Designing a minibinder against an Aha1-like domain

Our target is the Activator of Hsp90 ATPase homologue 1/2-like C-terminal domain-containing protein, named for its resemblance to part of the co-chaperone Aha1.

The target sequence is: MAKTIQQSVTFRTTPERLYDVYMDSKKHAAAIDATASMGRRAGGRFSAYGGMLRGRILALVPGRMIVQSWRGADWRKGELESILILTFSRARGDARLDLVHANIPDRRVAGVRRGWSTYYWRPWRIYLRRARRQPAAPPRARSSPR

We begin with this 73-residue minibinder: MKIKIKGNKVRVEYPLDDDDDESVIVDVETIDNDDGTKLKIVRIIKIIDDGKNKKETLLAEEVQVLKKKKKKK

Here is the predicted structure of the unmutated complex.
């Protein structure tokens, strides 16, 4: 029996930047602090966490939607792949990501649900927070009274 | 955006613009056949509906067949 996970998360960034964090191989890897490779077109391959996560891009709407197949390397051979649908929108000046993760094997659903937070959302918050922590504007000359 | 999850069917409808003339639909369905065979059907469809004509374009389709039963004596 297959299950579907639905999550909504927000981040202090733009939807376009959040989409790019997922779709750009270097940004994806930096954000999760692990290996990642992303083919940025229909038919492109996805892998993350040393190949523990695998899939193929089925469709893209740039900045807005990603549809891909998705499975763990340790799922049973020949098992149907899950389908991951990510959508990106604005939410009160922030980026909202809506996740619909369909066709997850029943025995895997609890681990996959927790895994999104552990392996993606929490590392993403650290990564994005560091990107926002820029030095103050270049200093202006301060006159010494002396 | 509309998300409908009903049993083994999942449908996501995503508008492409604010005027709602264009949208993308993602349909995911898993069928469990009586013989233990499973089908996964994924369709990604672009809809353009300008009030006068409605056009649907299939962007992608994936059909996967899985036979789960093992042979038994």
């Amino acid at each position: 029996m297959a299950k579907t996970i639905q999550q909504s998360v927000t981040f202090r960034t733009t939807p376009e930047r959040l989409y790019d964090v997922y779709m750009d191989s270097k940004k994806h890897a930096a954000a999760i602090d692990a290996t990642a490779s992303m083919g940025r077109r229909a038919g492109g391959r996805f892998s993350a966490y040393g190949g523990m996560l695998r899939g193929r891009i089925l469709a893209l709407v740039p900045g807005r939607m990603i549809v891909q197949s998705w499975r763990g390397a340790d799922w049973r051979k020949g098992e149907l792949e899950s389908i991951l649908i990510l959508t990106f929108s604005r939410a009160r000046g922030d980026a909202r990501l809506d996740l619909v993760h369909a066709n997850i094997p029943d025995r895997r659903v609890a681990g996959v649900r927790r895994g999104w937070s552990t392996y993606y959302w929490r590392p993403w918050r650290i990564y994005l927070r560091r990107a926002r922590r820029q030095p103050a504007a270049p200093p202006r000359a301060r006159s010494s009274p002396r | 955006m509309k998300i409908k999850i009903k049993g083994n069917k999942v449908r996501v409808e995503y508008p492409l613009d604010d005027d709602d003339d264009e949208s993308v639909i993602v349909d995911v369905e898993t069928i469990d056949n009586d013989d233990g065979t499973k089908l996964k059907i994924v369709r990604i469809i672009k809809i353009i509906d300008d009030g006068k004509n409605k056009k649907e374009t299939l962007l992608a389709e994936e059909v996967q067949v899985l036979k789960k039963k093992k042979k038994k004596k």

The site lies mostly on the target's β-strands. Its hydrophobic residues include L58, M65, V67, I83, I85 and V100, accompanied by polar ones such as T4, Q6, R56, R64, T87 and N103. A target loop adds G78, L80 and E81. The binder meets this surface with five strands of its own.

Nothing here is measured in a laboratory: all structures and binding effects are computational predictions. Each variant adds substitutions to the best design so far and is compared with it.

1. We start with V42I, on the binder's fourth strand, and it scores far below the starting design. The valine rests against the target's L58 and I83. With isoleucine, no reliable complex emerges, so there are no new contacts to inspect. Perhaps this spot has too little room for an extra carbon. We keep the valine.

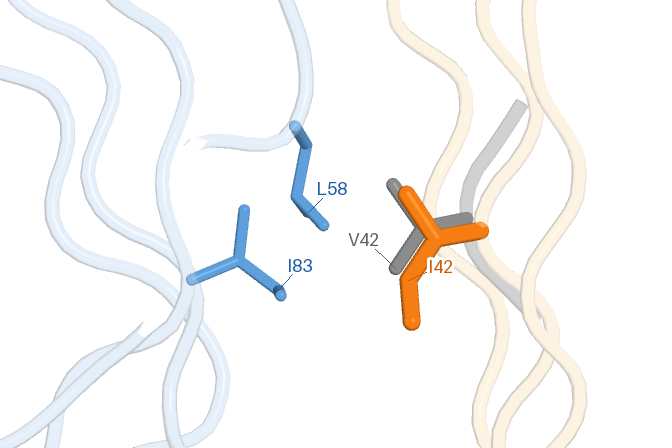
Binder substitution V42I beside target L58 and I83, with the old side chain in gray, the new one in orange and target residues in blue. Each close-up shows one of several predicted models, with close polar atoms joined by dashes; some don't hold up in repeat predictions, and the text doesn't count them.

2. Next comes V26L, on the third strand, and predicted binding is sharply reduced. V26 sits on a hydrophobic patch formed by the target's M65, V67 and I85, while the leucine variant cannot be placed with confidence. Leucine is just as greasy, but it branches one carbon farther from the backbone, a shape that may fit poorly here. V26 stays.

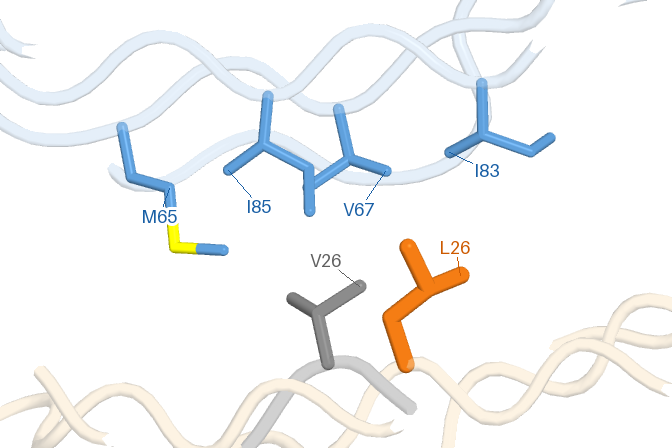
V26L with target M65, V67, I83 and I85.

3. V12Q and L39P together score below the starting design. On the second strand, V12 contacts target I85 and V100, whereas glutamine keeps only I85. On the fourth, proline loses leucine's faint touch on target L80, and binder T30 also loses its hydrogen bond to target N103. A polar amide suits a hydrophobic patch poorly, and proline lacks the backbone NH used in strand pairing. Either could be responsible, and both are dropped.

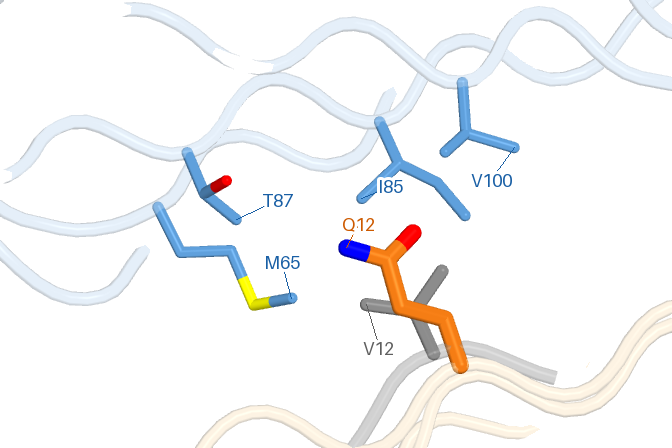
V12Q with target M65, I85, T87 and V100.

4. With V10Y and Y14Q, both on the second strand, predicted binding is greatly reduced. Originally V10 touches target T4 and A102, while Y14 lies against R64, M65 and T87 and hydrogen bonds to R64 and the F88 backbone. The variant has no dependable binding arrangement. Crowding at position 10 and the lost ring at 14 are both plausible causes. We keep neither change.

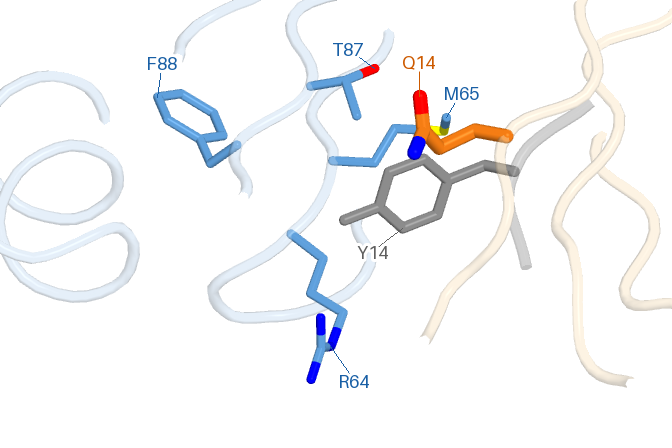
Y14Q with target R64, M65, T87 and F88.

5. Now we take Y14F alone, which scores above the starting design. Removing the hydroxyl gives up the hydrogen bonds to target R64 and F88, yet the ring still lies against R64, M65 and T87. A partly buried hydroxyl must shed water, and its bonds here may not repay that cost. This variant becomes the best design so far.

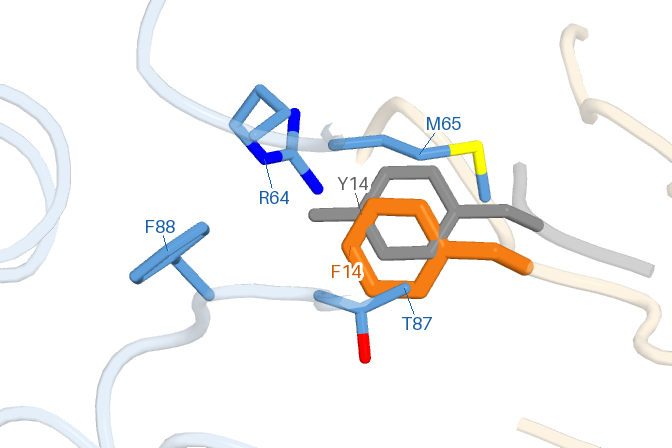
Y14F with target R64, M65, T87 and F88.

6. I5S, on the first strand, reduces predicted binding. Isoleucine covers target T4 and Q6, but serine only grazes T4, and binder V28 loses contact with target A102. Serine offers less surface and is less inclined to form a strand, either of which could matter. We retain I5.

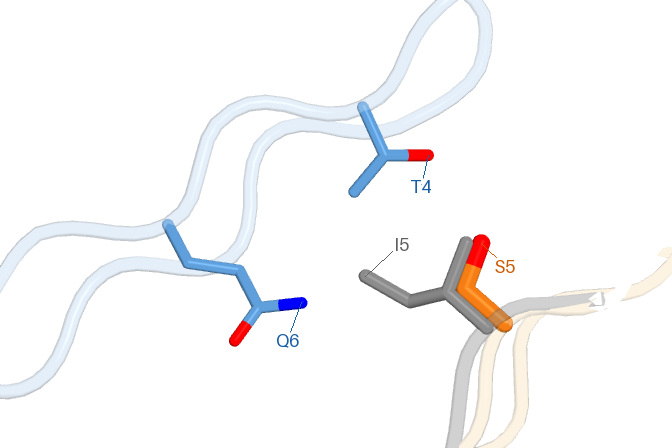
I5S with target T4 and Q6.

7. Predicted binding is improved by V28I with L39K. On the third strand, I28 keeps valine's contact with target I83 but loses A102, and neither residue at 39 steadily touches the target. Binder K40 gains a hydrogen bond to target N103, while contacts with target T4, Q6 and L80 are lost elsewhere. This mixed picture does not explain the gain or single out either substitution. We carry both forward.

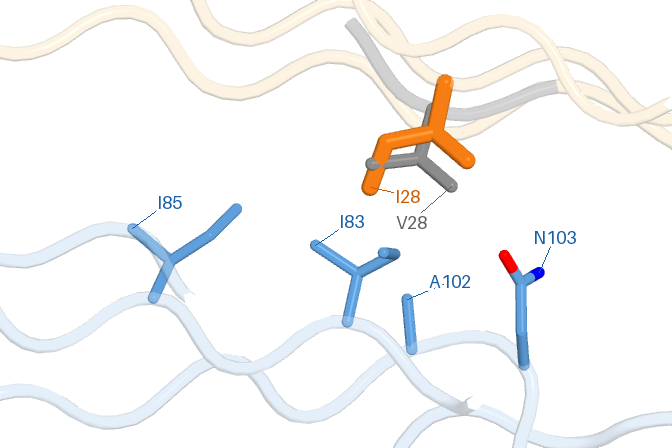
V28I with target I83, I85, A102 and N103.

8. Combining K40V and A60L leaves predicted binding essentially unchanged. On the fourth strand, K40 touches target L80, I83 and N103, and hydrogen bonds to N103 and the E81 backbone. Valine retains L80 and N103 contact without those bonds. On the fifth strand, L60 rests on target L58, which alanine only brushes. Gains and losses may cancel, and the pair is set aside.

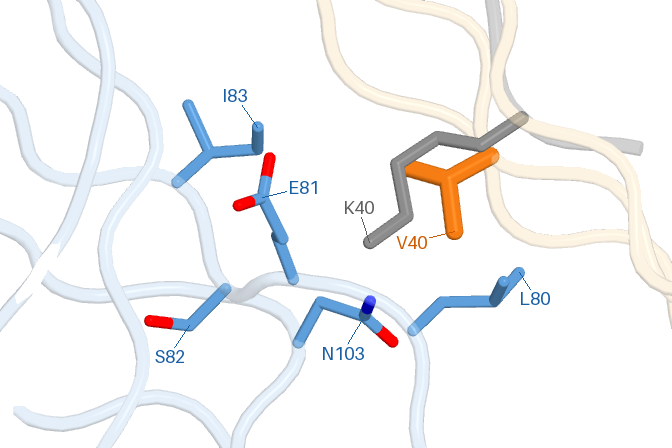
K40V with target L80, E81, S82, I83 and N103.

9. K40L with I45V scores above the best design so far. Leucine also gives up lysine's hydrogen bonds, along with target L80, but it stays against I83 and N103. Position 45, on the same strand, has no lasting target contact before or after. Binder I5, I28 and A60 gain contacts with target Q6, A102 and L58, respectively. An uncharged side chain long enough to reach I83 may suit position 40, although I45V could contribute too. Both substitutions are adopted.

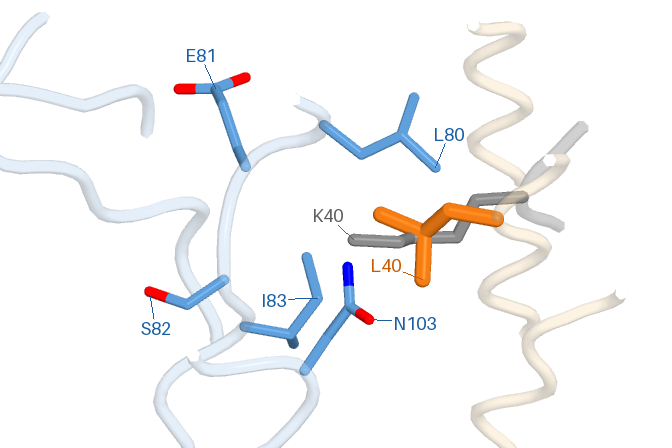
K40L with target L80, E81, S82, I83 and N103.

10. For M1L plus L66I, predicted binding is about the same. At the binder's N-terminus, methionine touches target T87 and D98, and the shorter leucine keeps only D98. On the fifth strand, I66 adds target G78 to the existing L80 contact. These look like small trades between similar hydrophobic residues, and we take neither forward.

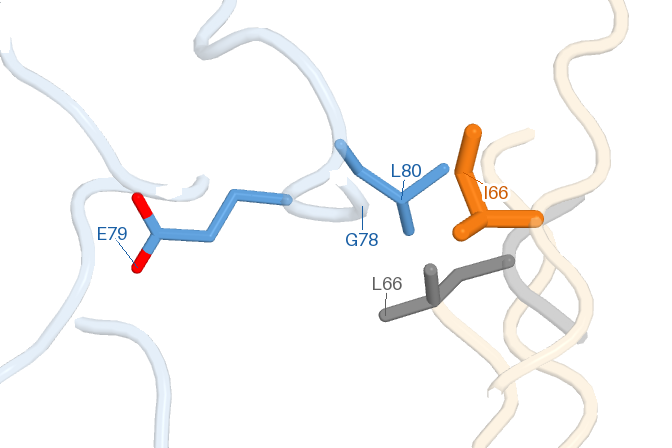
L66I with target G78, E79 and L80.

11. Pairing E62K with L66I scores level with the best design so far. E62, on the fifth strand, forms a salt bridge with target R56 but sits near the like-charged E81. Lysine bridges to E81 instead, and both side chains touch target L58. I66 again reaches target G78. With opposite target charges close by, reversing the binder's charge may simply exchange partners. The design stays as it is.

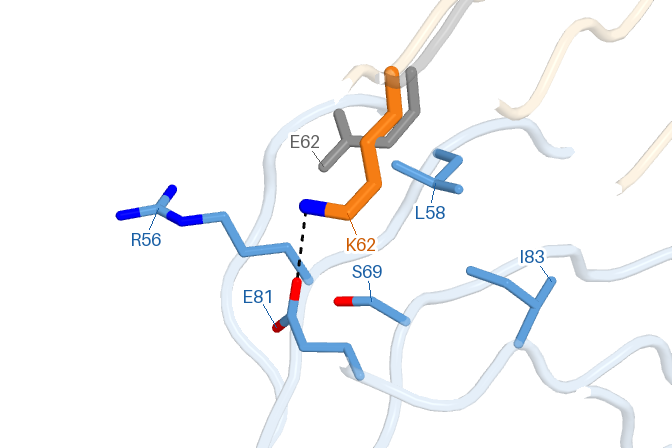
E62K with target R56, L58, S69, E81 and I83.

12. When E62K accompanies K4T, predicted binding is again unchanged. Binder position 4, on the first strand, makes no consistent target contact as lysine or threonine. K62 repeats its switch from target R56 to E81, while binder Q64 loses a hydrogen bond to E81. This supports the idea that either charge is acceptable at 62. Neither substitution is kept.

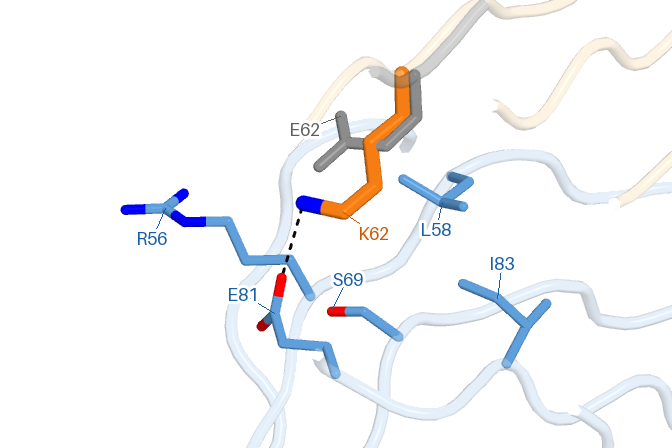
E62K with target R56, L58, S69, E81 and I83.

13. M1L with D21R scores neither above nor below the best design so far. L1 once more holds target D98 and lets go of T87. Binder position 21 lies in a loop and has no steady partner on the target with either charge, which may be why the reversal is tolerated. We move on without this pair.

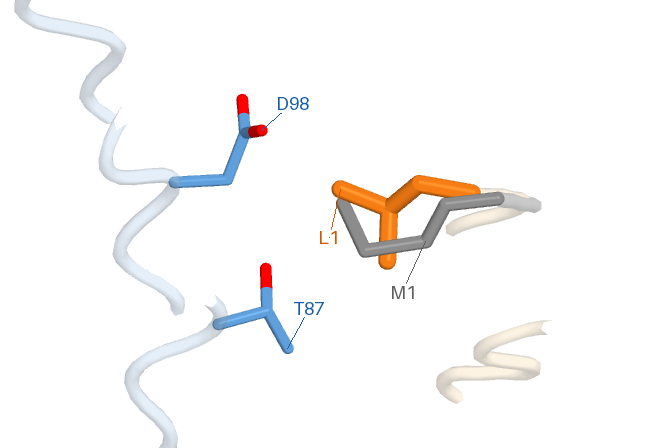
M1L with target T87 and D98.

14. I28V and L66Y leave predicted binding much as it is. Valine touches target I83 and A102 just as isoleucine does here, so the extra carbon seems dispensable in this combination. Y66 keeps target L80 and adds G78, while binder L16 loses target V61. The target loop apparently accepts several hydrophobic shapes. We retain I28 and L66.

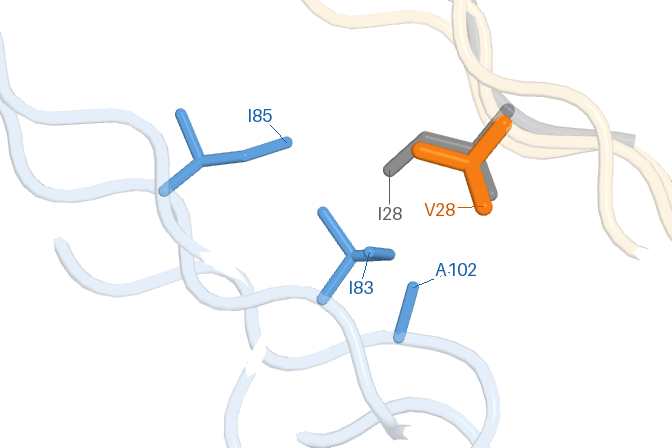
I28V with target I83, I85 and A102.

15. With V26I alone, predicted binding holds steady. Isoleucine keeps target V67 and I85 but loses M65. Recall that leucine, which has the same atoms, scored far below valine in the starting design. Valine and isoleucine both branch at the β-carbon, so branching may matter more than size here, though the backgrounds differ. V26 remains.

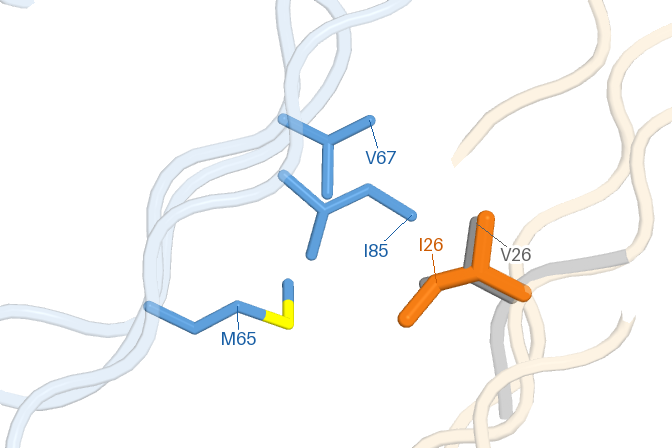
V26I with target M65, V67 and I85.

16. The pair I5T and V42A scores on a par with the best design so far. Threonine only skims target T4 and Q6, while alanine preserves valine's contact with target I83. Unlike serine, threonine shares isoleucine's strand-favoring β-branch, which may explain its acceptance despite the lost contact. Position 42 appears to tolerate shrinking better than growth, although those tests involve different backgrounds. Neither change is adopted.

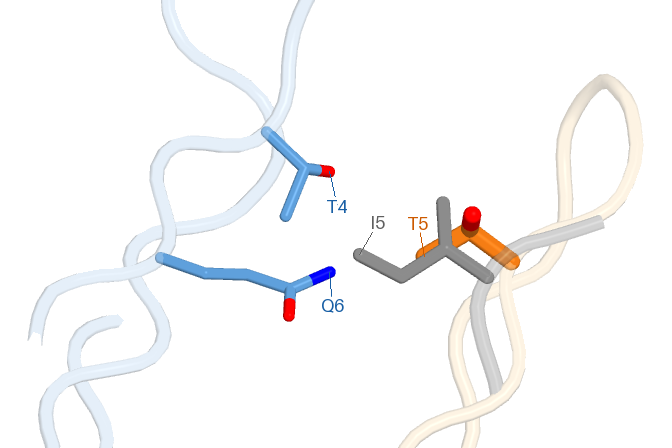
I5T with target T4 and Q6.

17. Predicted binding is unchanged by I28T with K39L. Threonine keeps target I83 but loses A102, and both residues at 39 only brush target L80, which binder L40 now contacts. Undoing L39K and replacing I28 thus has little net effect, leaving their earlier joint gain unexplained. A β-branched side chain may be enough at 28. We keep I28 and K39.

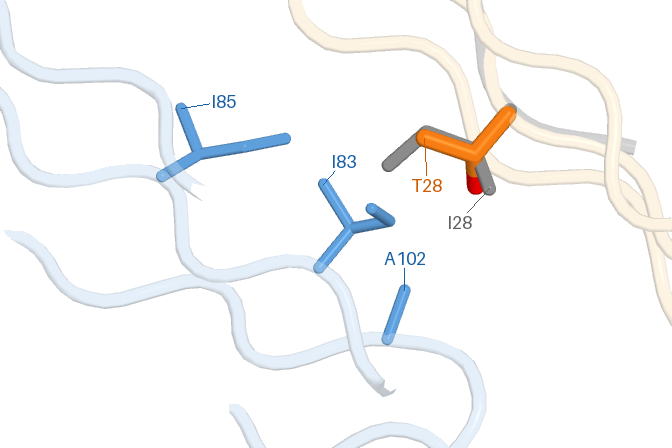
I28T with target I83, I85 and A102.

18. F14L with Q64H scores about even with the best design so far. Leucine maintains contact with target R64 and M65 but loses T87. On the fifth strand, histidine gives up glutamine's hydrogen bonds to target E81 and only grazes L80. Neither the ring at 14 nor those bonds appear essential in this combination. The pair is not retained.

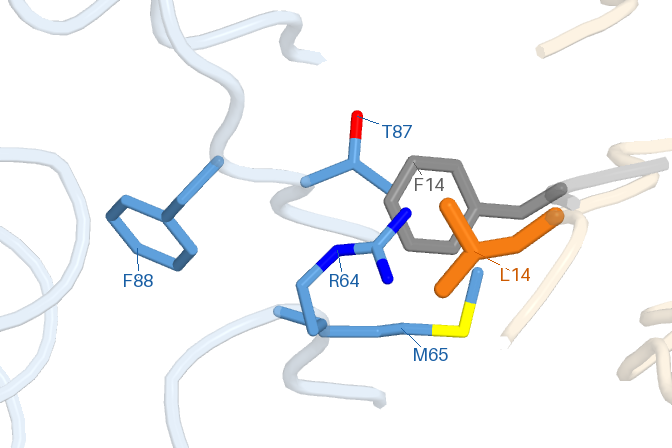
F14L with target R64, M65, T87 and F88.

The best design overall is variant 9, which carries Y14F, V28I, L39K, K40L and I45V. It scores far above the starting design, and its interface is predicted with confidence.

Its sequence is: MKIKIKGNKVRVEFPLDDDDDESVIVDIETIDNDDGTKKLIVRIVKIIDDGKNKKETLLAEEVQVLKKKKKKK

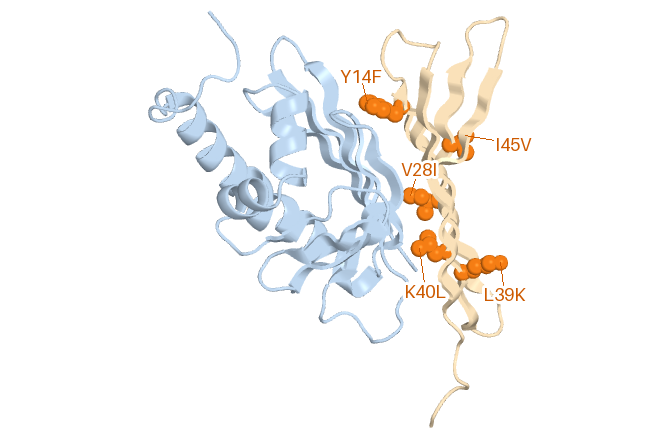
The final complex, with the target in pale blue, the binder in pale orange and side chains that differ from the start as orange spheres.

So what does this target want? The predictions favor a sheet of well-fitted hydrophobic side chains. Binder V12, V26, I28, V42 and I44 cover target V100, I85, M65, V67, I83 and A59. Position 26 appears to need valine or isoleucine, and position 42 a small residue such as valine or alanine. Position 28 accepts several β-branched residues, and β-branching also seems useful at 5, over target T4 and Q6.

At 14, against target R64, M65 and T87, the predictions prefer phenylalanine to tyrosine, with leucine tolerated. Leucine at 40, beside target I83 and N103, is favored as part of a pair. Positions 1, 62, 64 and 66 look more permissive, and rearranging their contacts brings no predicted gain.

The predictions argue against leucine at 26, isoleucine at 42 and serine at 5. They also disfavor V12Q with L39P and V10Y with Y14Q, though only as pairs. Across this site, they tend to reward hydrophobic fit more than preserving side-chain hydrogen bonds.